# Substitutions in a nanobody designed against acylphosphatase

The target is a bacterial acylphosphatase: MKGTRWLFSGRVQGVGFRWTCAERARLLGLDGWVRNLPDGRVEVLAQGPAGLVRQLLDHMKSNPGSIHVDTVTESPEPAEPAEPGFRVRR

The starting nanobody, numbered sequentially along its chain: EVQLVESGGGQVETGGSLRLSCQASGSTPPFKAMAWFRQRPGKEREFVATIPIPINVPTYGSSVKGRFTISRDNAKSTVYLQMNSLKPEDTAVYYCYAKGISIDSWGQGTQVTVSS

Folding the sequences together gives this model.
Amino acid sequence: MKGTRWLFSGRVQGVGFRWTCAERARLLGLDGWVRNLPDGRVEVLAQGPAGLVRQLLDHMKSNPGSIHVDTVTESPEPAEPAEPGFRVRR
Amino acid sequence: EVQLVESGGGQVETGGSLRLSCQASGSTPPFKAMAWFRQRPGKEREFVATIPIPINVPTYGSSVKGRFTISRDNAKSTVYLQMNSLKPEDTAVYYCYAKGISIDSWGQGTQVTVSS
């Protein structure tokens, strides 16, 4: 399994992004985490089969609730074991 | 050790139906989700459907939505994939996947061939 890292820009802090992301990731069975960055972006690490990782991305880009994603930057992460579960980080 | 065994594959004509089964056996920890993936010849493995446990909130890949249905029987540790309105593009090896707490498991796959 490889991890994928995203940086989400837009109306993504203070609008329930982290909770929405974690809830969806848990339903998909993904490991990883989500956190707010000081620059106003949200950072997500998702680990699992590539197809399930894509489902999480597609969900967040659909602008659920009050979330409005302008851009997403994606990068691969080195293959390392993730802690089980998906959590909100600081 | 968990073993996932797929069954129900075979050859069917365009427009036909097949039902795949995946049974978990061995030392089965609680699963958080089960899923189906497929690998077409010369392609990477792609997502087909997933269902979390214990909540029945399935998710489908866009190419199969409306035609395929994932379901499960928790008493038998079994997940199913009902495939309707099959197309030649659905020809692939179908793999069962189970997400555990710490360890993920994959089946060895079952071939589905859809003829014109």

All structures and binding changes here are computed predictions, not laboratory measurements.

## Design 1: K99H/D104M

In the binder's CDR3, K99 rests against target G29 and forms a salt bridge with target D31, while D104 grazes target M1. Once K99H/D104M is in the sequence, predicted affinity is lower, and the starting sequence remains the parent.

The model cannot place this variant reliably. Histidine is shorter than lysine and mostly neutral, so it probably gives up the salt bridge, though D104M may also contribute.

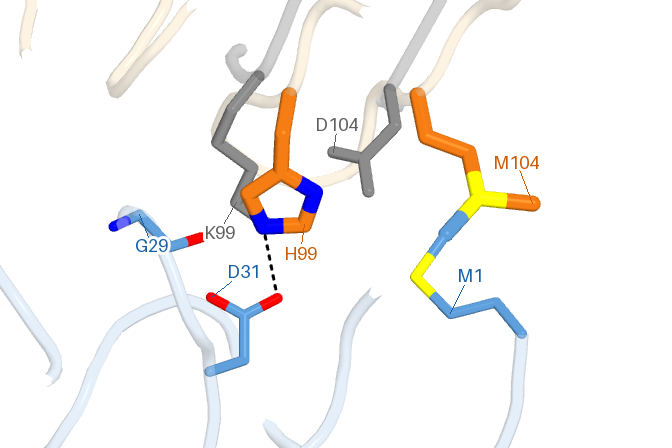
K99H/D104M near target M1, G29 and D31, with old side chains in gray, new ones in orange and target residues in blue. The close-ups each come from a single predicted structure, whose polar contacts are dashed; only those that persist from model to model count as bonds in the text.

## Design 2: V57F/I101R

Binder V57, in CDR2, has no consistent contact with the target, and I101, in CDR3, only brushes target P84. For V57F/I101R, the model expects binding to rise, and this becomes the parent sequence.

F57 now lies against L27 on a target helix, while R101 still only brushes P84. A larger ring reaching a hydrophobic side chain is the likelier explanation, but neither substitution is tested alone.

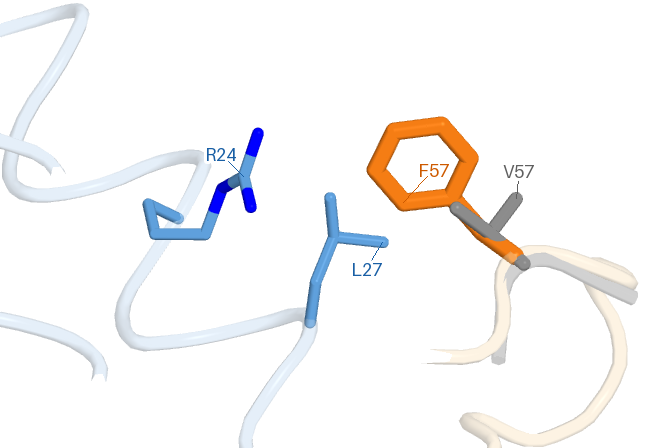
V57F beside target R24 and L27.

## Design 3: T50A/P52T

These CDR2 residues each meet a target leucine: T50 touches L52, and P52 touches L27. The predicted outcome of T50A/P52T is a much less stable complex, so the pair is dropped.

No dependable binding geometry emerges. Alanine may be too small to reach the leucine, or threonine may reshape the loop at position 52.

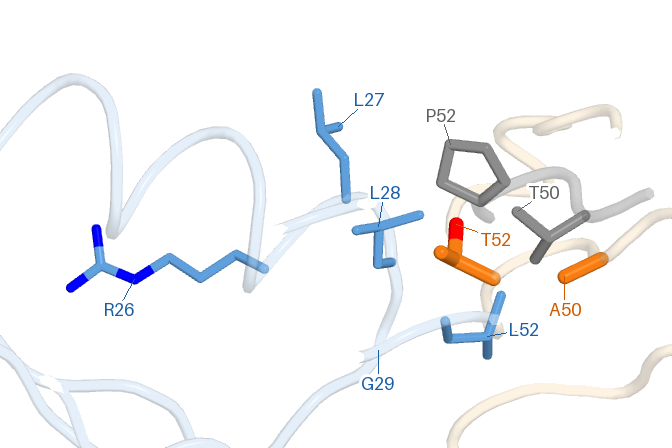
T50A/P52T with target R26, L27, L28, G29 and L52.

## Design 4: F57H/K99R/D104Y

Binder F57 covers target L27, K99 meets target G29 and D31, and D104 lightly touches target M1. The F57H/K99R/D104Y variant is predicted to engage the target far less strongly than the parent sequence, which stays.

Its placement is uncertain. Histidine is a more polar partner for leucine, and arginine has a bulkier tip than lysine. Keeping a positive charge at 99 is not enough in this combination.

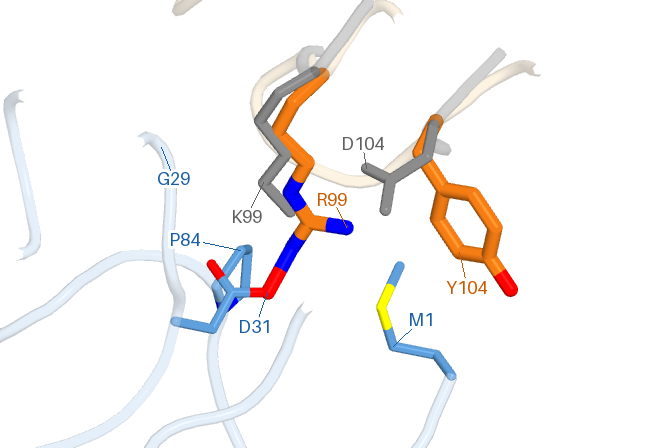
K99R/D104Y near target M1, G29, D31 and P84.

## Design 5: A33Y/Y97W/K99Y

A33, in the binder's CDR1, skims target L28 and G29. In CDR3, Y97 leans on target P49 and K99 pairs with target D31. With A33Y/Y97W/K99Y, modelled binding weakens sharply, and none of the three is kept.

The model finds no convincing complex. Three enlarged side chains may crowd the interface, and tyrosine cannot replace lysine's charge.

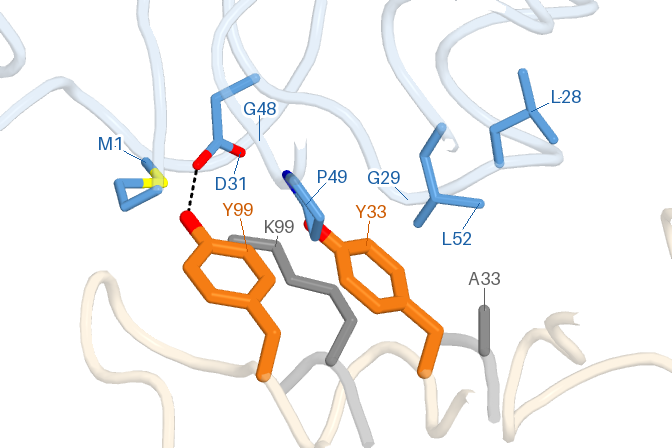
A33Y and K99Y with target residues including L28, G29, D31 and P49.

## Design 6: Y97S

This design changes only binder Y97, which sits against P49 in a target loop. Once Y97S is in the sequence, expected affinity is much lower, so tyrosine stays.

The variant has no well-defined position on the target. Aromatic rings stack well against proline, and serine keeps a hydroxyl while losing that whole surface.

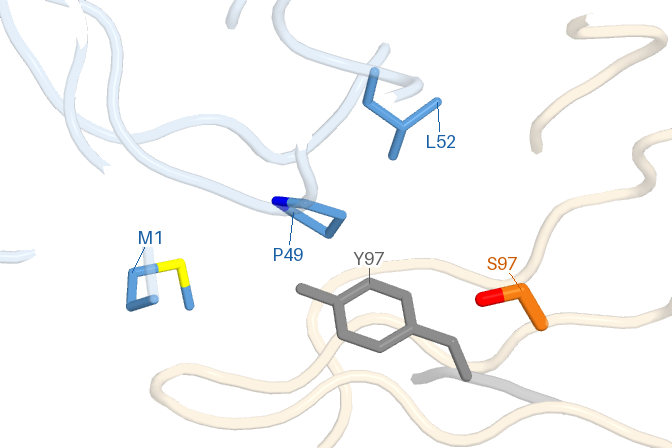
Y97S beside target M1, P49 and L52.

## Design 7: T50V/I55Y/Y97V

Binder T50 contacts target L52, I55 in CDR2 grazes target L27, and Y97 contacts target P49. For T50V/I55Y/Y97V, the model expects binding to fall steeply, and the parent sequence is retained.

The arrangement of the complex is unresolved. Losing the ring at 97 could be enough, as it is with serine, so this says little about the other two substitutions.

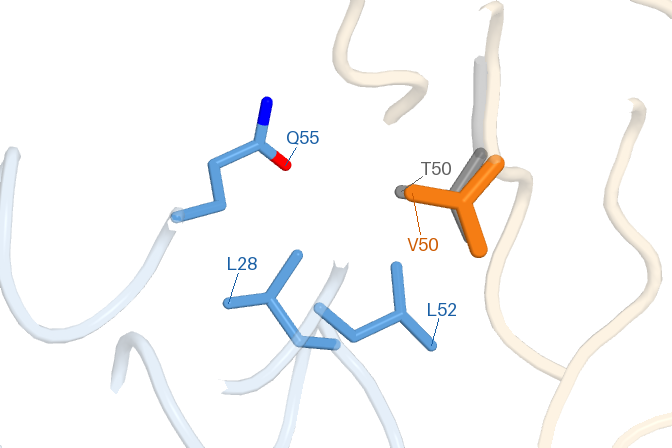
T50V near target L28, L52 and Q55.

## Design 8: Y97K

The binder tyrosine facing target P49 now becomes a long, charged residue. The computed outcome of Y97K is a greatly destabilized complex, and it is discarded.

Again the model cannot settle on a placement. Lysine has length but no flat face, and it brings charge to a nonpolar patch. Tyrosine's particular shape seems to matter, although tryptophan appears only alongside other changes.

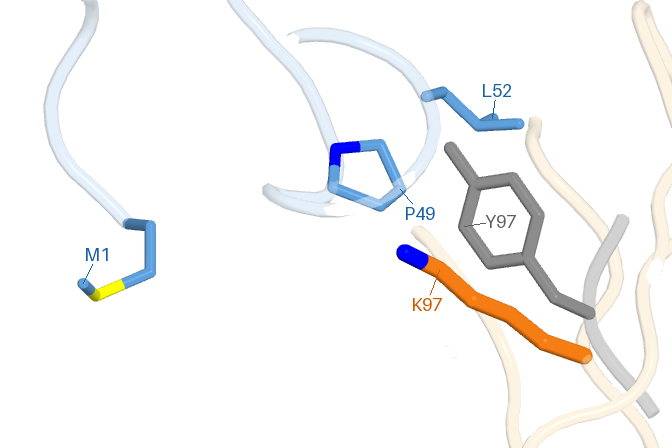
Y97K beside target M1, P49 and L52.

## Design 9: K99D

Here the charge is reversed on binder K99, which touches target G29 and pairs with target D31. The K99D variant is predicted to bind far less strongly than the parent sequence, so lysine remains.

No reliable docking is found. Aspartate would remove the salt bridge and set one negative charge near another, which points to the pairing with D31 as important.

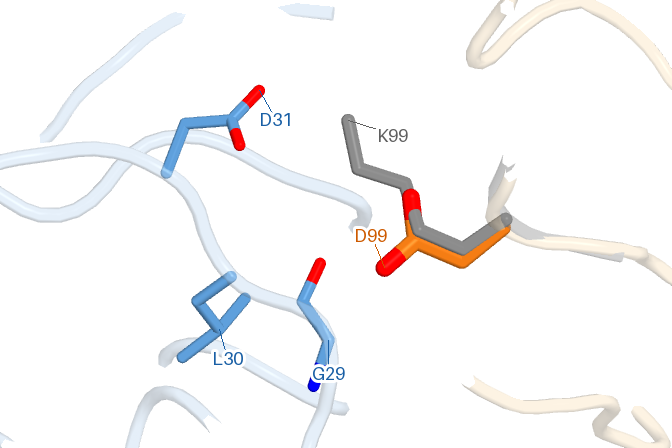
K99D laid onto the parent's pose, near target G29, L30 and D31.

## Design 10: P52N

Binder P52 rests on target L27, but its side chain cannot donate a hydrogen bond. With P52N, predicted binding improves, giving a new parent sequence.

N52 keeps the L27 contact and hydrogen bonds to the backbone of target R26 and L27. Carbonyls near the end of a helix often lack partners, which probably suits the amide. Elsewhere, binder K32 gains a salt bridge to target D31 and Y97 reaches target L52, while K99 leaves target G29.

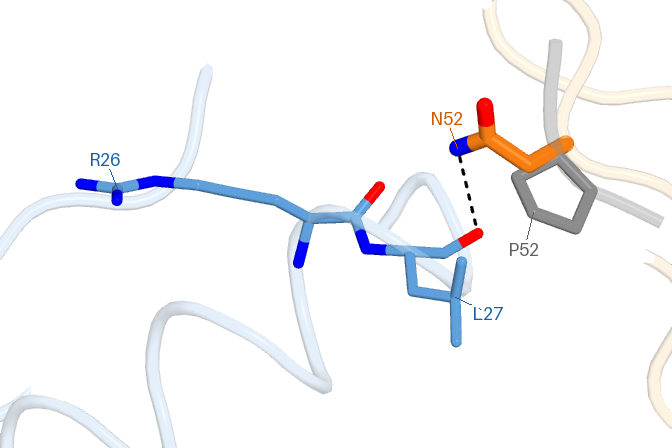
P52N beside target R26 and L27.

## Design 11: A33V/I55T

Binder A33 only skims target L28 and G29, while I55 by now sits against target L27. Once A33V/I55T is in the sequence, computed affinity is higher, and both substitutions carry forward.

V33 settles against L28 and G29, whereas T55 only grazes L27. N52 loses its hydrogen bond to target R26, and Y97 its contact with target L52. Valine filling a small gap plausibly outweighs these losses, though its effect is not isolated.

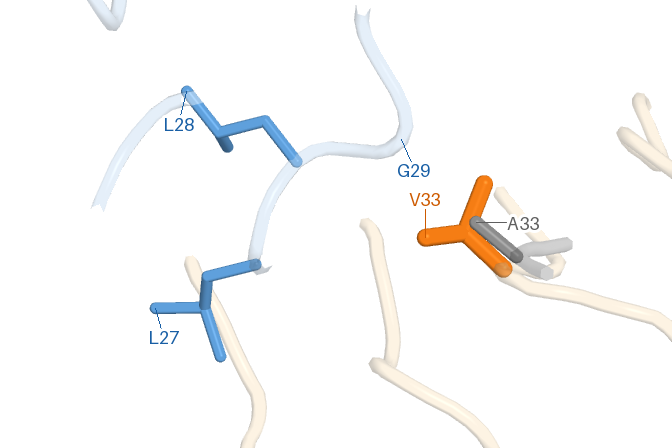
A33V with target L27, L28 and G29.

## Design 12: I53M/G100L

Neither I53 in the binder's CDR2 nor G100 in its CDR3 contacts the target consistently. For I53M/G100L, the model expects binding to hold about level, and the parent sequence stays.

Neither new side chain finds a partner. Binder K99 gains a hydrogen bond to the backbone of target G29, and S102 replaces R101 against target P84. Extra hydrophobic bulk seems to offer little where it misses the target.

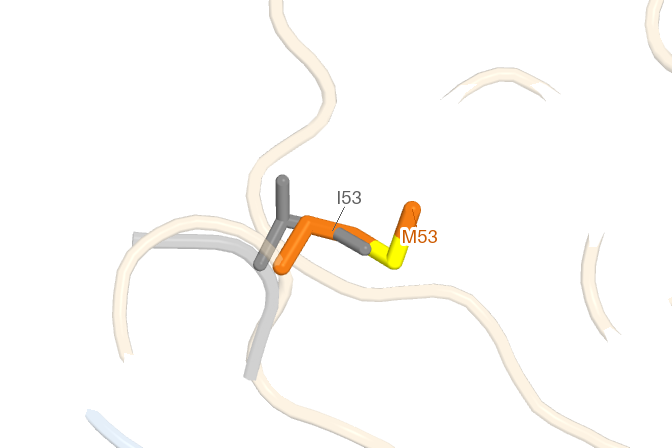
I53M, with no target residue close enough to be drawn.

## Design 13: N52D/Y97S

Binder N52 touches target L27 and hydrogen bonds to its backbone, while Y97 lies on target P49. The predicted outcome of N52D/Y97S is a severely destabilized complex, and neither is adopted.

The model gives no trustworthy placement. A charged aspartate cannot donate a hydrogen bond to a carbonyl, but Y97S is already damaging alone, so the cost of N52D is unknown.

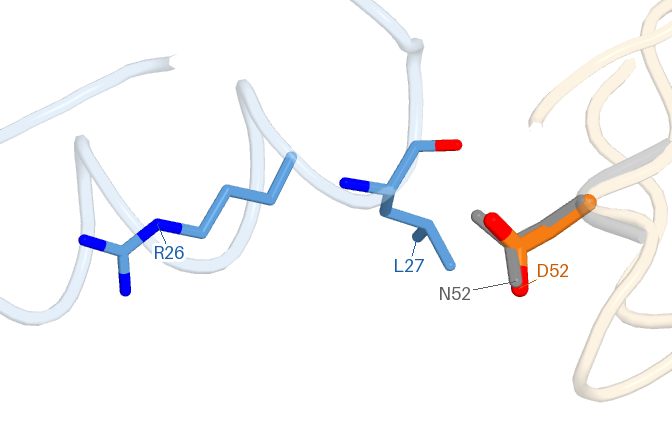
N52D laid onto the parent's pose, beside target R26 and L27.

## Design 14: N52G/T55V

Both binder residues face target L27, N52 with its hydrogen bond and T55 with a glancing contact. The N52G/T55V variant is expected to engage the target much less strongly than the parent sequence, and is set aside.

G52 loses the hydrogen bond and hardly reaches L27, although V55 now rests on it. Binder K99 regains target G29, and R101 slips off target P84. Proline manages without that hydrogen bond, so glycine's lack of bulk and added flexibility may matter too.

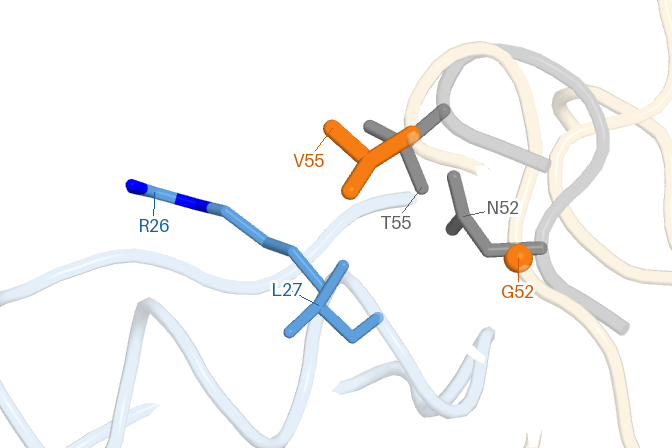
N52G/T55V near target R26 and L27.

## Design 15: K99G/R101Y

In the binder's CDR3, K99 pairs with target D31 and R101 lies against target P84. With K99G/R101Y, modelled binding weakens greatly, so the parent sequence stands.

Neither replacement keeps a steady contact. The binder shifts, and N52 loses its hydrogen bond to target L27. Removing the salt bridge is a likely cause, in line with the other substitutions at 99, but R101Y may share responsibility.

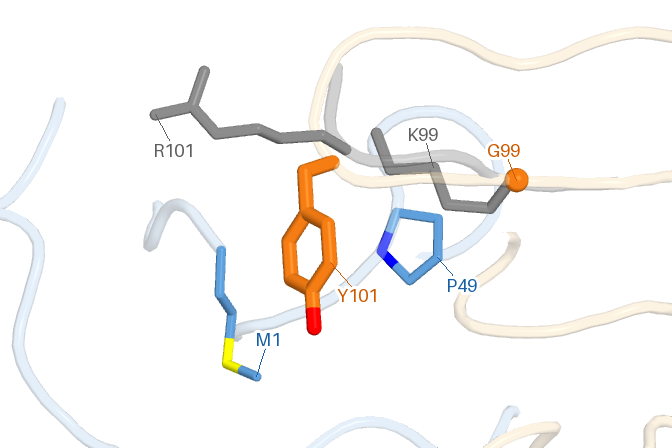
K99G/R101Y with the old binder laid onto the new pose, near target M1 and P49.

## Design 16: K32I/S102R/D104S

Binder K32, in CDR1, now only brushes target D31 and G85. In CDR3, S102 grazes target P84 and D104 rests on target M1. Once K32I/S102R/D104S is in the sequence, predicted affinity is higher, and all three are kept.

R102 joins R101 against P84, while I32 skims target R26 and G29 and S104 loosens from M1. Arginine's long side chain may cover the proline better than serine does, but the credit cannot be divided among the three.

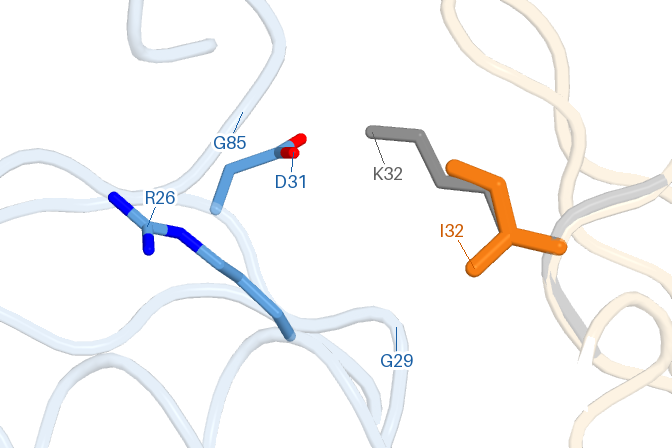
K32I near target R26, G29, D31 and G85.

## What this target wants

Design 16 is the best overall, with a confidently modelled interface and far better predicted binding than the start. It carries K32I/A33V/P52N/I55T/V57F/I101R/S102R/D104S.

Its sequence is: EVQLVESGGGQVETGGSLRLSCQASGSTPPFIVMAWFRQRPGKEREFVATINIPTNFPTYGSSVKGRFTISRDNAKSTVYLQMNSLKPEDTAVYYCYAKGRRISSWGQGTQVTVSS

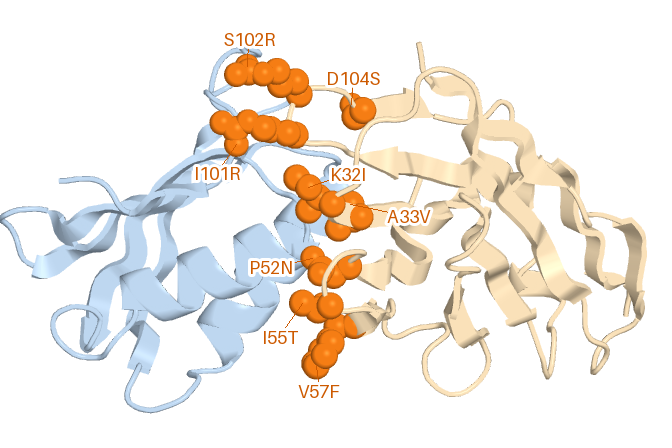
The final complex, with the target in pale blue, the binder in pale orange and side chains that differ from the start as orange spheres.

The predictions favor broad nonpolar contact supported by a few polar links. Binder framework residues F37, F47 and W106, never varied here, join T50 and Y97 in covering the target patch around P49 and L52. Along target L27, L28 and G29, the best design uses a compact valine at 33, an aromatic ring at 57 and the original T59. Arginines at 101 and 102 meet target P84, though their support, like that for V33 and F57, comes from combined substitutions.

The clearest predicted preferences are tyrosine at 97 against target P49, lysine at 99 opposite target D31, and asparagine at 52 for the backbone of target L27. The predictions argue against stripping the ring from 97 or reversing the charge at 99 and, less directly, against glycine at 52 or adding several large aromatics at once. Added bulk at 53 and 100 brings no expected gain.